Mutating a Minibinder Against a DUF1249 Protein

Target, a DUF1249 domain-containing protein from Gammaproteobacteria: MLGSGYRLWHGEAPRSFAGLMAVYESNYRRLLVLAPGLDTLEAAVSRVPGCLDLHLRVLERHRYTTLLHLTYYFDEPGGGLRADPDLTIRVYHDARQAEAVACTRPQRGGGEGCTLAGRWRMNRFLEKWLAYCLAQGHGFPPAARPRRARLAAADPAVP

Starting 81-residue minibinder: NKIELSERAKKYLKHIVSISVEALLDPEALEKIEEVLEENKGEEEDEIEKLILKVIIESLKKREENEEARKLLKFAEFFAQ

This is the structural model for those sequences.
């Protein structure tokens, strides 16, 4: 069922610390392909015909880290929306790593819910999910569209 | 009328797919997911997840008229490869 189609990205032992770091590095690279303008994005939706709409929203932005939300939404009876898989992702820019965090709120996860095995499982899911999103053609174009910012960036191709 | 998954089953469903598909699955699939969990208590989580994903795929295939089910089937089949 999950056999040959569900592959480890290779070379690292499952559920090891080294394997987890390699997954974080893989997630960073795929995330930047998905959202090349992440440094200026706030919120965006990627729509591909025949696929669920992919929603990205930056929650916090700091000098060396960015915290973002990536999810699909499903309608609830009664008019609300349910986010699923509802991942919060922390990007470590200097380390070139991205981590799906299991416990972003102490009261939800009991503060100690992030075991190595649990982090491995969640981040392997993110790795496969990002690969799926890219394979389907999802993407979030750069938000660097303000006219003054474009001119100030000294684009050499601008006539 | 409706068969609902146990809280334990819901945890596996979220872990395997991390997408809430319960409302799209037919009652036979929901029952089979519970059977998989009971019959496989000693198995590795990866093996249990494989079995549950197979049940989900077969159920979603029965819902070809539902657009959301078709989109989720595409997702689930990618994860099954």
């Amino acid at each position: 069922m999950l056999g040959s189609g569900y592959r480890l990205w290779h070379g690292e032992a499952p559920r090891s610390f080294a394997g987890l770091m390699a997954v974080y590095e893989s997630n960073y690279r795929r995330l930047l392909v998905l959202a090349p303008g992440l440094d200026t994005l706030e919120a965006a939706v990627s729509r591909v015909p025949g696929c669920l709409d992919l929603h990205l929203r930056v929650l916090e932005r700091h000098r060396y880290t960015t915290l973002l939300h990536l999810t699909y939404y499903f309608d609830e009876p009664g008019g609300g929306l349910r986010a699923d898989p509802d991942l919060t992702i922390r990007v470590y820019h200097d380390a070139r790593q991205a981590e799906a965090v299991a416990c972003t709120r102490p009261q939800r996860g009991g503060g100690e819910g992030c075991t190595l095995a649990g982090r491995w499982r969640m981040n392997r899911f993110l790795e496969k999910w990002l690969a799926y999103c890219l394979a389907q053609g999802h993407g979030f174009p750069p938000a660097a569209r303000p006219r003054r910012a474009r001119l100030a960036a000294a684009d050499p191709a601008v006539p | 009328n409706k068969i609902e998954l146990s809280e334990r089953a819901k945890k596996y469903l979220k872990h395997i797919v991390s997408i809430s598909v319960e409302a799209l699955l037919d009652p036979e699939a929901l029952e089979k997911i519970e059977e998989v969990l009971e019959e496989n208590k000693g198995e590795e989580e990866d093996e249990i997840e494989k079995l549950i994903l197979k049940v989900i795929i077969e159920s979603l295939k029965k819902r070809e008229e539902n657009e959301e089910a078709r989109k989720l089937l595409k997702f689930a089949e990618f994860f099954a490869q």

The site includes the target's helical stretch from Arg121 to Tyr132, strand residues Tyr72, Phe74, Arg82 and Asp84, and a loop at Gly50 to Leu52. Every structure and outcome here is computed, and none is measured. Each variant carries one binder mutation and is compared with the incumbent, the best design so far, which stays until beaten.

Q: Lys71, in helix 5, rests against target Gly50, Cys51 and Leu52. In the model, does Lys71 to Arg tighten or loosen the complex?

A: It loosens the modelled complex. Arg misses Gly50, and binder Leu72 leaves target Leu52. The charge is unchanged, so the broader tip probably fits this loop less well.

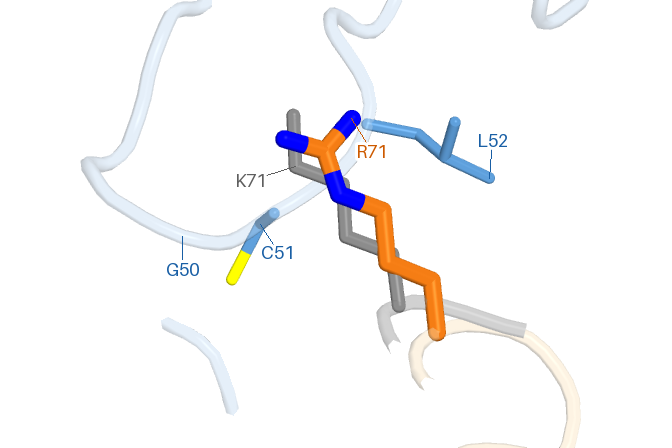
Lys71 to Arg beside target Gly50, Cys51 and Leu52, with the old side chain gray, the new one orange and target residues blue. Here and below, any dashes link polar atoms that lie close in one sampled model; some don't hold up in repeat predictions, and the text doesn't count them.

Q: Leu53, in helix 4, makes no lasting target contact. How does predicted binding shift, if at all, with Leu53 to Asp?

A: It shifts downward. Asp also finds no partner, but the binder moves, losing the links from its Ser20 to target Arg82 and its Glu45 to target Arg121. A charge here may disturb the binder's own packing.

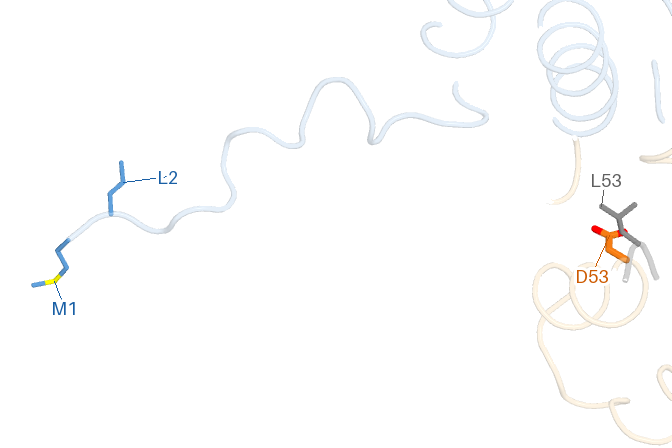
Leu53 to Asp, with target Met1 and Leu2.

Q: Suppose Lys71 to Glu reverses the charge lying against the target's Gly50 to Leu52 loop. Would that be a predicted upgrade?

A: No, a downgrade. Glu only grazes the loop, and binder Leu72 loses target Leu52. Lysine's longer hydrocarbon stem may supply the packing.

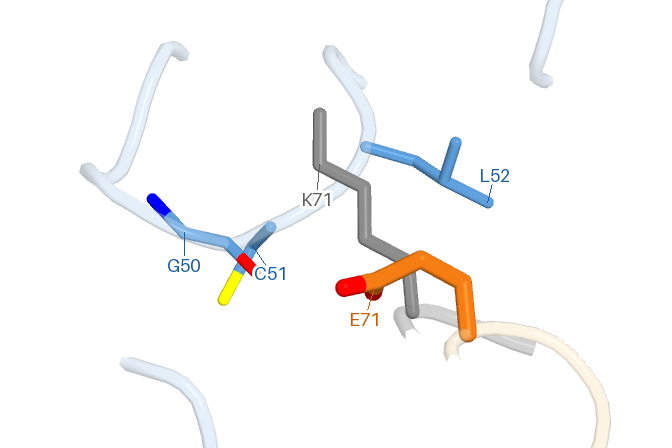
Lys71 to Glu beside target Gly50, Cys51 and Leu52.

Q: Binder Lys74, in helix 5, brushes target Gly50, Cys51, Tyr132 and Gln136. Does Lys74 to Glu tighten or loosen the modelled complex?

A: It loosens it. Glu also makes only glancing contact, while the binder shifts and its Ser20 loses the hydrogen bond to target Arg82. The local contacts offer no clear cause.

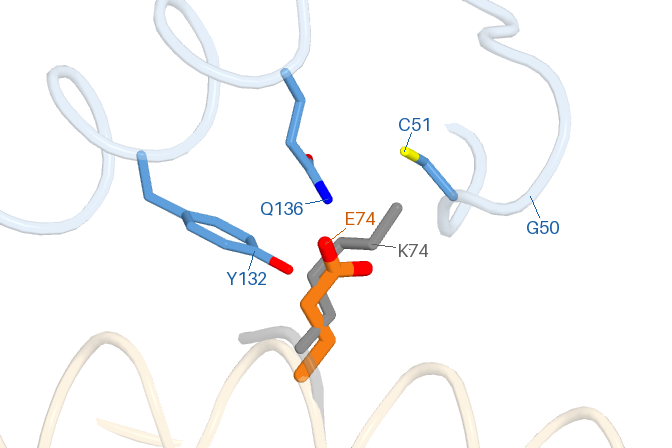
Lys74 to Glu near target Gly50, Cys51, Tyr132 and Gln136.

Q: Phe75, in helix 5, sits against target Tyr72, Phe125, Trp129 and Tyr132. Which way, if any, does Phe75 to Trp move predicted binding?

A: Upward, and this variant becomes the incumbent. Trp keeps all four aromatic partners, and its backbone hydrogen-bonds to Tyr132. The binder repositions, and its Lys74 bonds to the backbone of target Gly50. These bonds may outweigh binder Leu72 losing target Leu52.

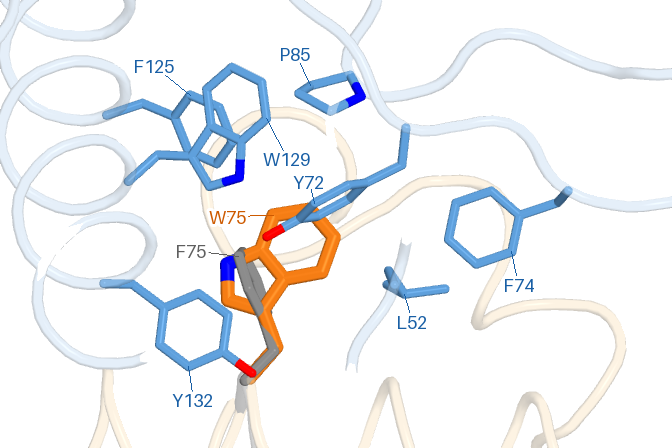
Phe75 to Trp among target residues including Tyr72, Phe125, Trp129 and Tyr132.

Q: Ser18, in a binder loop, hydrogen-bonds to target Asp84. Would swapping in Ser18 to Gly be a predicted upgrade?

A: No, a downgrade. The bond disappears, the binder shifts, and its Trp75 leaves target Tyr72. The hydroxyl probably helps hold the loop against the target.

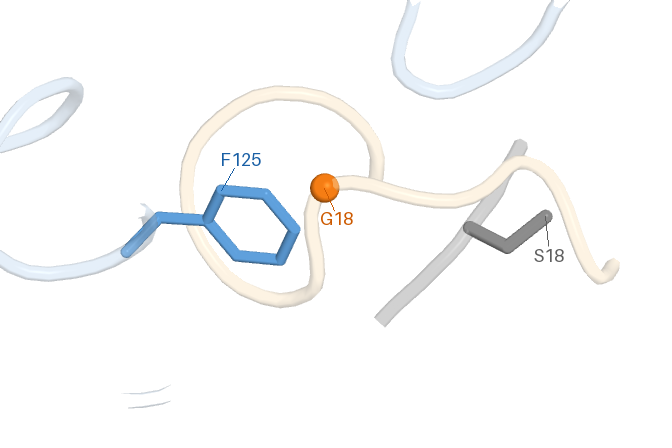
Ser18 to Gly near target Phe125, with the old binder laid onto the new pose.

Q: Glu49, in helix 4, has no regular target partner. In the model, does Glu49 to Asp tighten or loosen the complex?

A: It tightens the modelled complex, so Asp49 joins Trp75 in the incumbent. Asp forms a salt bridge with target Arg121, and binder Glu44 gains one with target Arg15. The shorter side chain seems to place its charge better.

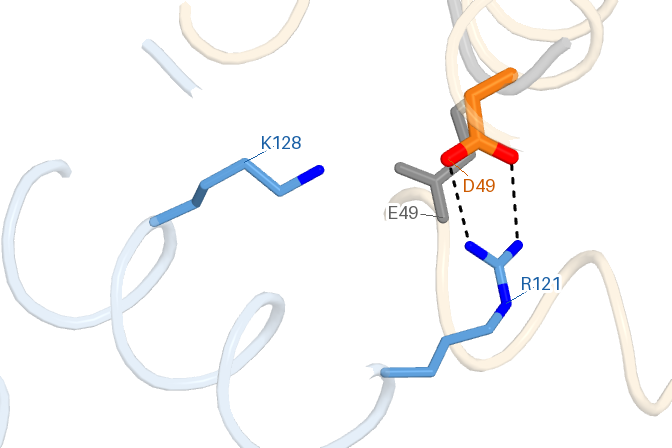
Glu49 to Asp near target Arg121 and Lys128.

Q: Binder Lys74 now skims target Gly50 and Tyr132. How does predicted binding shift, if at all, with Lys74 to Phe?

A: It shifts sharply downward. No reliable binding arrangement emerges, so there are no contacts from which to read a cause.

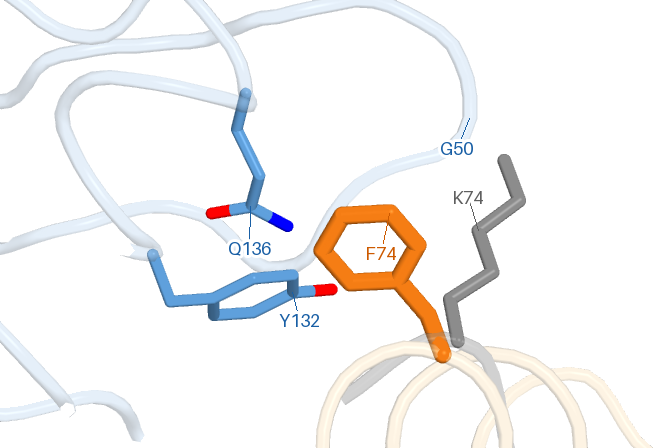
Lys74 to Phe near target Gly50, Tyr132 and Gln136, with the variant laid onto the earlier pose.

Q: Binder Trp75 contacts target Tyr72, Phe125, Trp129 and Tyr132, with a hydrogen bond to the last. Would Trp75 to Met be a predicted upgrade?

A: Yes, an upgrade, and Met75 is carried forward with Asp49. Met keeps only the packing against Tyr72 and Tyr132, but binder Leu72 regains target Leu52. A flexible hydrophobic side chain may let the helix settle better, and the hydrogen bond appears dispensable.

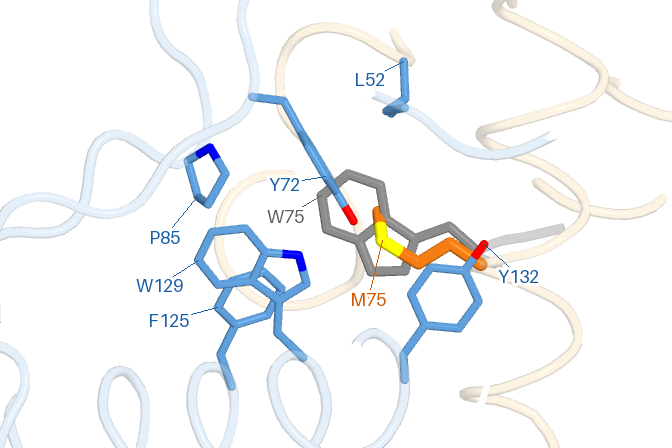
Trp75 to Met among target residues including Leu52, Tyr72 and Tyr132.

Q: Val17, in helix 1, just reaches target Phe125. Does Val17 to Ile tighten or loosen the modelled complex?

A: Neither; it is about the same, and Val stays. Ile also just reaches Phe125, so the extra carbon seems to add little, although binder Met75 picks up target Trp129.

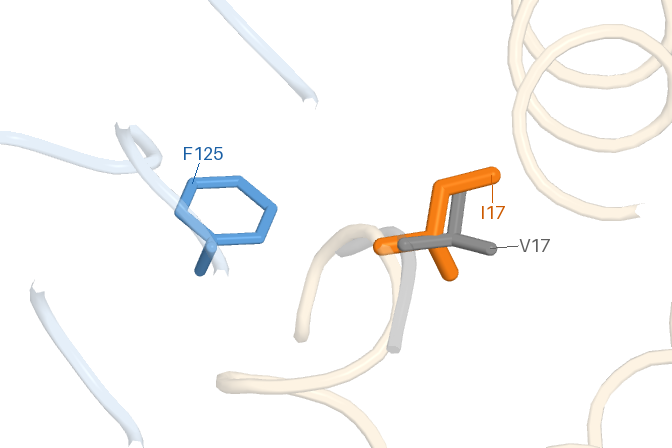
Val17 to Ile beside target Phe125.

Q: Binder Lys74 lightly touches target Gly50, Cys51 and Tyr132. What happens to predicted binding with Lys74 to Trp?

A: It falls steeply. Trp presses against target Tyr132 and Gln136, but binder Leu72 loses target Leu52. As Glu and Phe also fare poorly, this edge may suit a flexible, positive side chain.

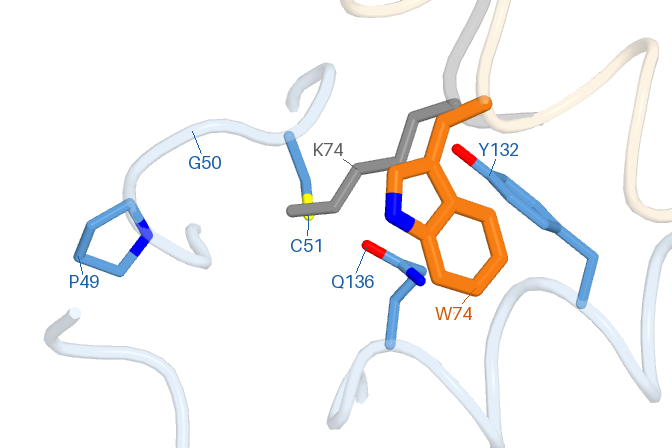
Lys74 to Trp near target Pro49, Gly50, Cys51, Tyr132 and Gln136.

Q: Ala9, in helix 1, has no persistent target contact. Suppose Ala9 to Leu is swapped in. Is that a predicted upgrade?

A: No, a downgrade. Leu does not engage the target either, and binder Met75 actually gains target Phe125 and Trp129. The contacts leave this result unexplained.

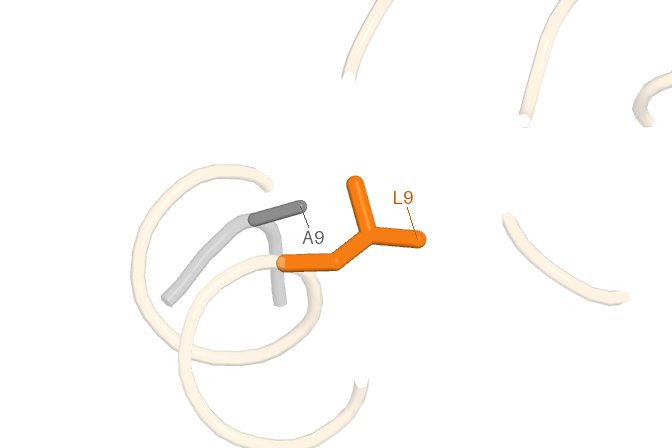
Ala9 to Leu, with no target residue close enough to draw.

Q: Binder Lys71 lies along target Gly50, Cys51 and Leu52. Does Lys71 to Val tighten or loosen the modelled complex?

A: It loosens it. Val reaches only Leu52, which binder Leu72 loses. Like Arg and Glu, it covers less of the loop than Lys does, a plausible shared cause.

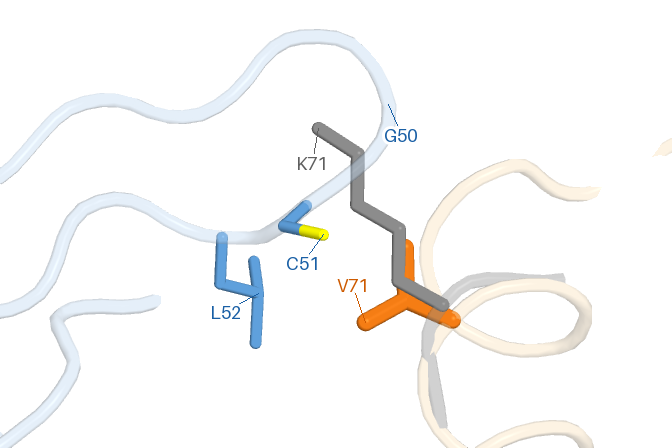
Lys71 to Val beside target Gly50, Cys51 and Leu52.

Q: Glu45, in helix 4, forms salt bridges with target Arg15 and Arg121. How does predicted binding shift, if at all, with Glu45 to Tyr?

A: It shifts far downward. Tyr makes no lasting contact, the binder moves, and its Ser18 and Ser20 each lose a hydrogen bond to target Asp84. The negative charge likely anchors the binder to these arginines.

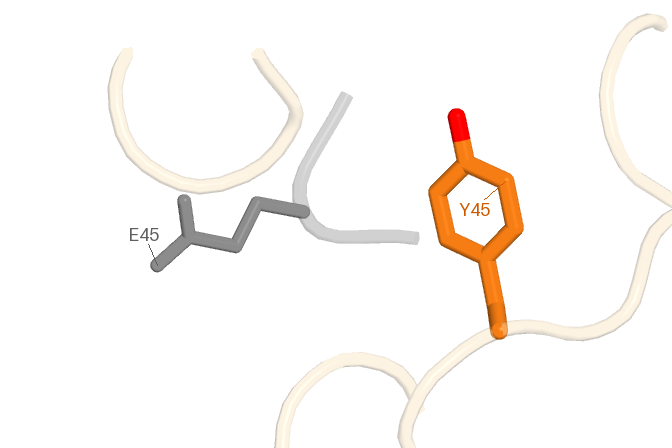
Glu45 to Tyr, with the old binder laid onto the new pose and no target residue near enough to draw.

Q: Ser20, in helix 2, touches target Phe74 and hydrogen-bonds to target Arg82 and Asp84. Would Ser20 to Ile be a predicted upgrade?

A: No, a large downgrade. Ile keeps none of these contacts, and binder Leu72 also leaves target Phe74. A bulky side chain without a hydroxyl probably cannot nestle against this charged pair.

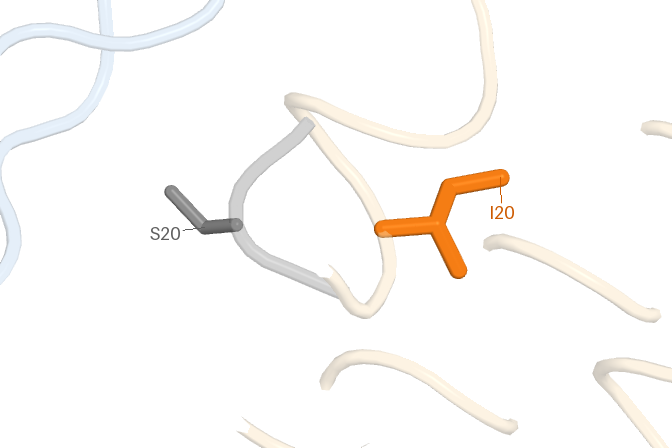
Ser20 to Ile, with the old binder laid onto the new pose and no target residue within drawing range.

Q: His15, in helix 1, leans on target Arg121 and Met122. In the model, does His15 to Gln tighten or loosen the complex?

A: Neither; the modelled complex fares about the same, and His stays. Gln loses Met122 but adds a hydrogen bond to Arg121, while binder Lys11 pairs with target Glu112. The gains and loss may cancel.

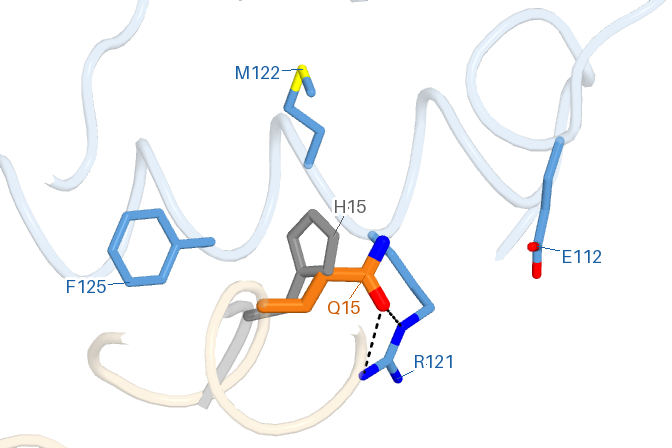
His15 to Gln near target Glu112, Arg121, Met122 and Phe125.

Q: Binder Asp49 forms a salt bridge with target Arg121. Which way, if any, does Asp49 to Asn move predicted binding?

A: Downward. Asn has a similar shape but no charge, and the bridge vanishes. Together with the earlier Glu, this suggests that both charge and length matter.

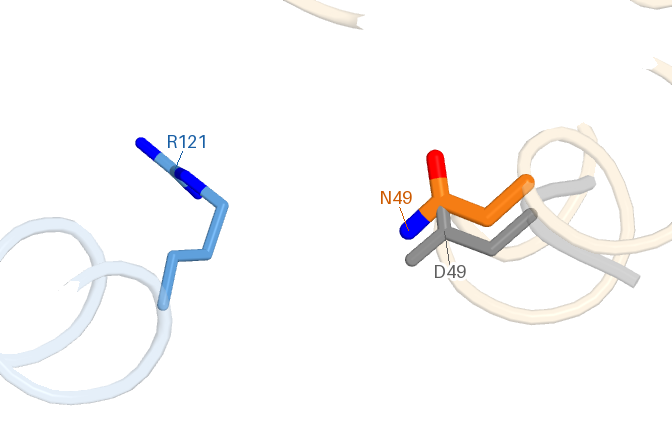
Asp49 to Asn near target Arg121.

Q: Binder Glu45 pairs with target Arg15 and Arg121 and also packs against the latter. Would Glu45 to Arg be a predicted upgrade?

A: No, a downgrade. Arg still lies against Arg121, but both bridges are gone and like charges sit close together. The retained packing may explain why it suffers less than Tyr.

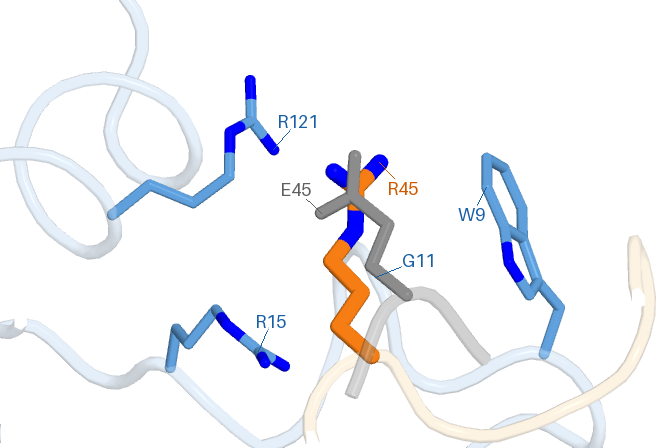
Glu45 to Arg near target Trp9, Gly11, Arg15 and Arg121.

Q: Ile16, in helix 1, grazes target Arg121, Phe125 and Lys128. Does Ile16 to Gly tighten or loosen the modelled complex?

A: It loosens it greatly. Gly grazes only Arg121, binder His15 loses target Met122, and binder Ser20 loses its bond to target Arg82. Glycine may weaken the helix and remove support from these neighbors.

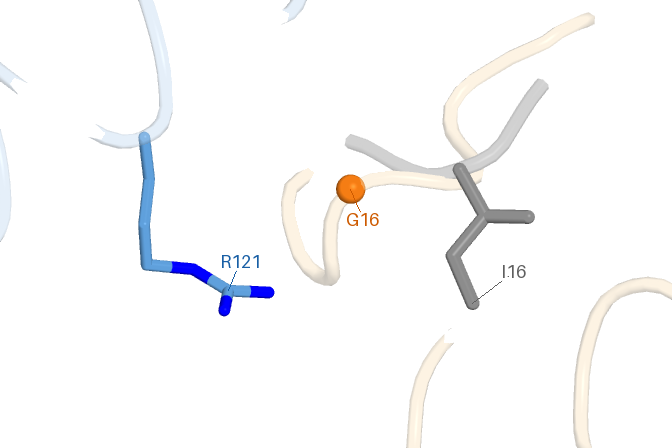
Ile16 to Gly near target Arg121.

The best design carries Glu49 to Asp and Phe75 to Met, the latter reached through Trp. It is predicted to bind far better than the start, and its interface is modelled with confidence.

Final sequence: NKIELSERAKKYLKHIVSISVEALLDPEALEKIEEVLEENKGEEEDEIDKLILKVIIESLKKREENEEARKLLKMAEFFAQ

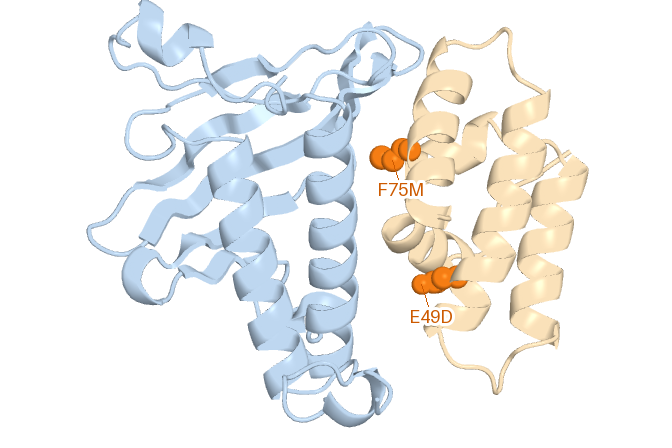
The final complex, with the target pale blue, the binder pale orange and the side chains that differ from the start as orange spheres.

Against this target, the predictions favor three sets of contacts. The first is acidic: binder Glu45 pairs with target Arg15 and Arg121, and the short Asp49 with Arg121. The second is small and polar: binder Ser18 and Ser20 hydrogen-bond to target Asp84, and Ser20 also to Arg82.

The third is packing by helix 5, with flexible Met75 against target Tyr72 and Tyr132 and slender Lys71 along the target's Gly50 to Leu52 loop. Binder Leu72, Phe78 and Phe79 add hydrophobic contacts, though no variant tests them.

The predictions argue against removing the negative charge at binder positions 45 or 49, replacing either serine, putting aromatics or Glu at 74, or cutting Ile16 to Gly. Leu53 and Ala9 are also best kept despite having no steady target contact, while Gln15 and Ile17 are tolerated without clear gain.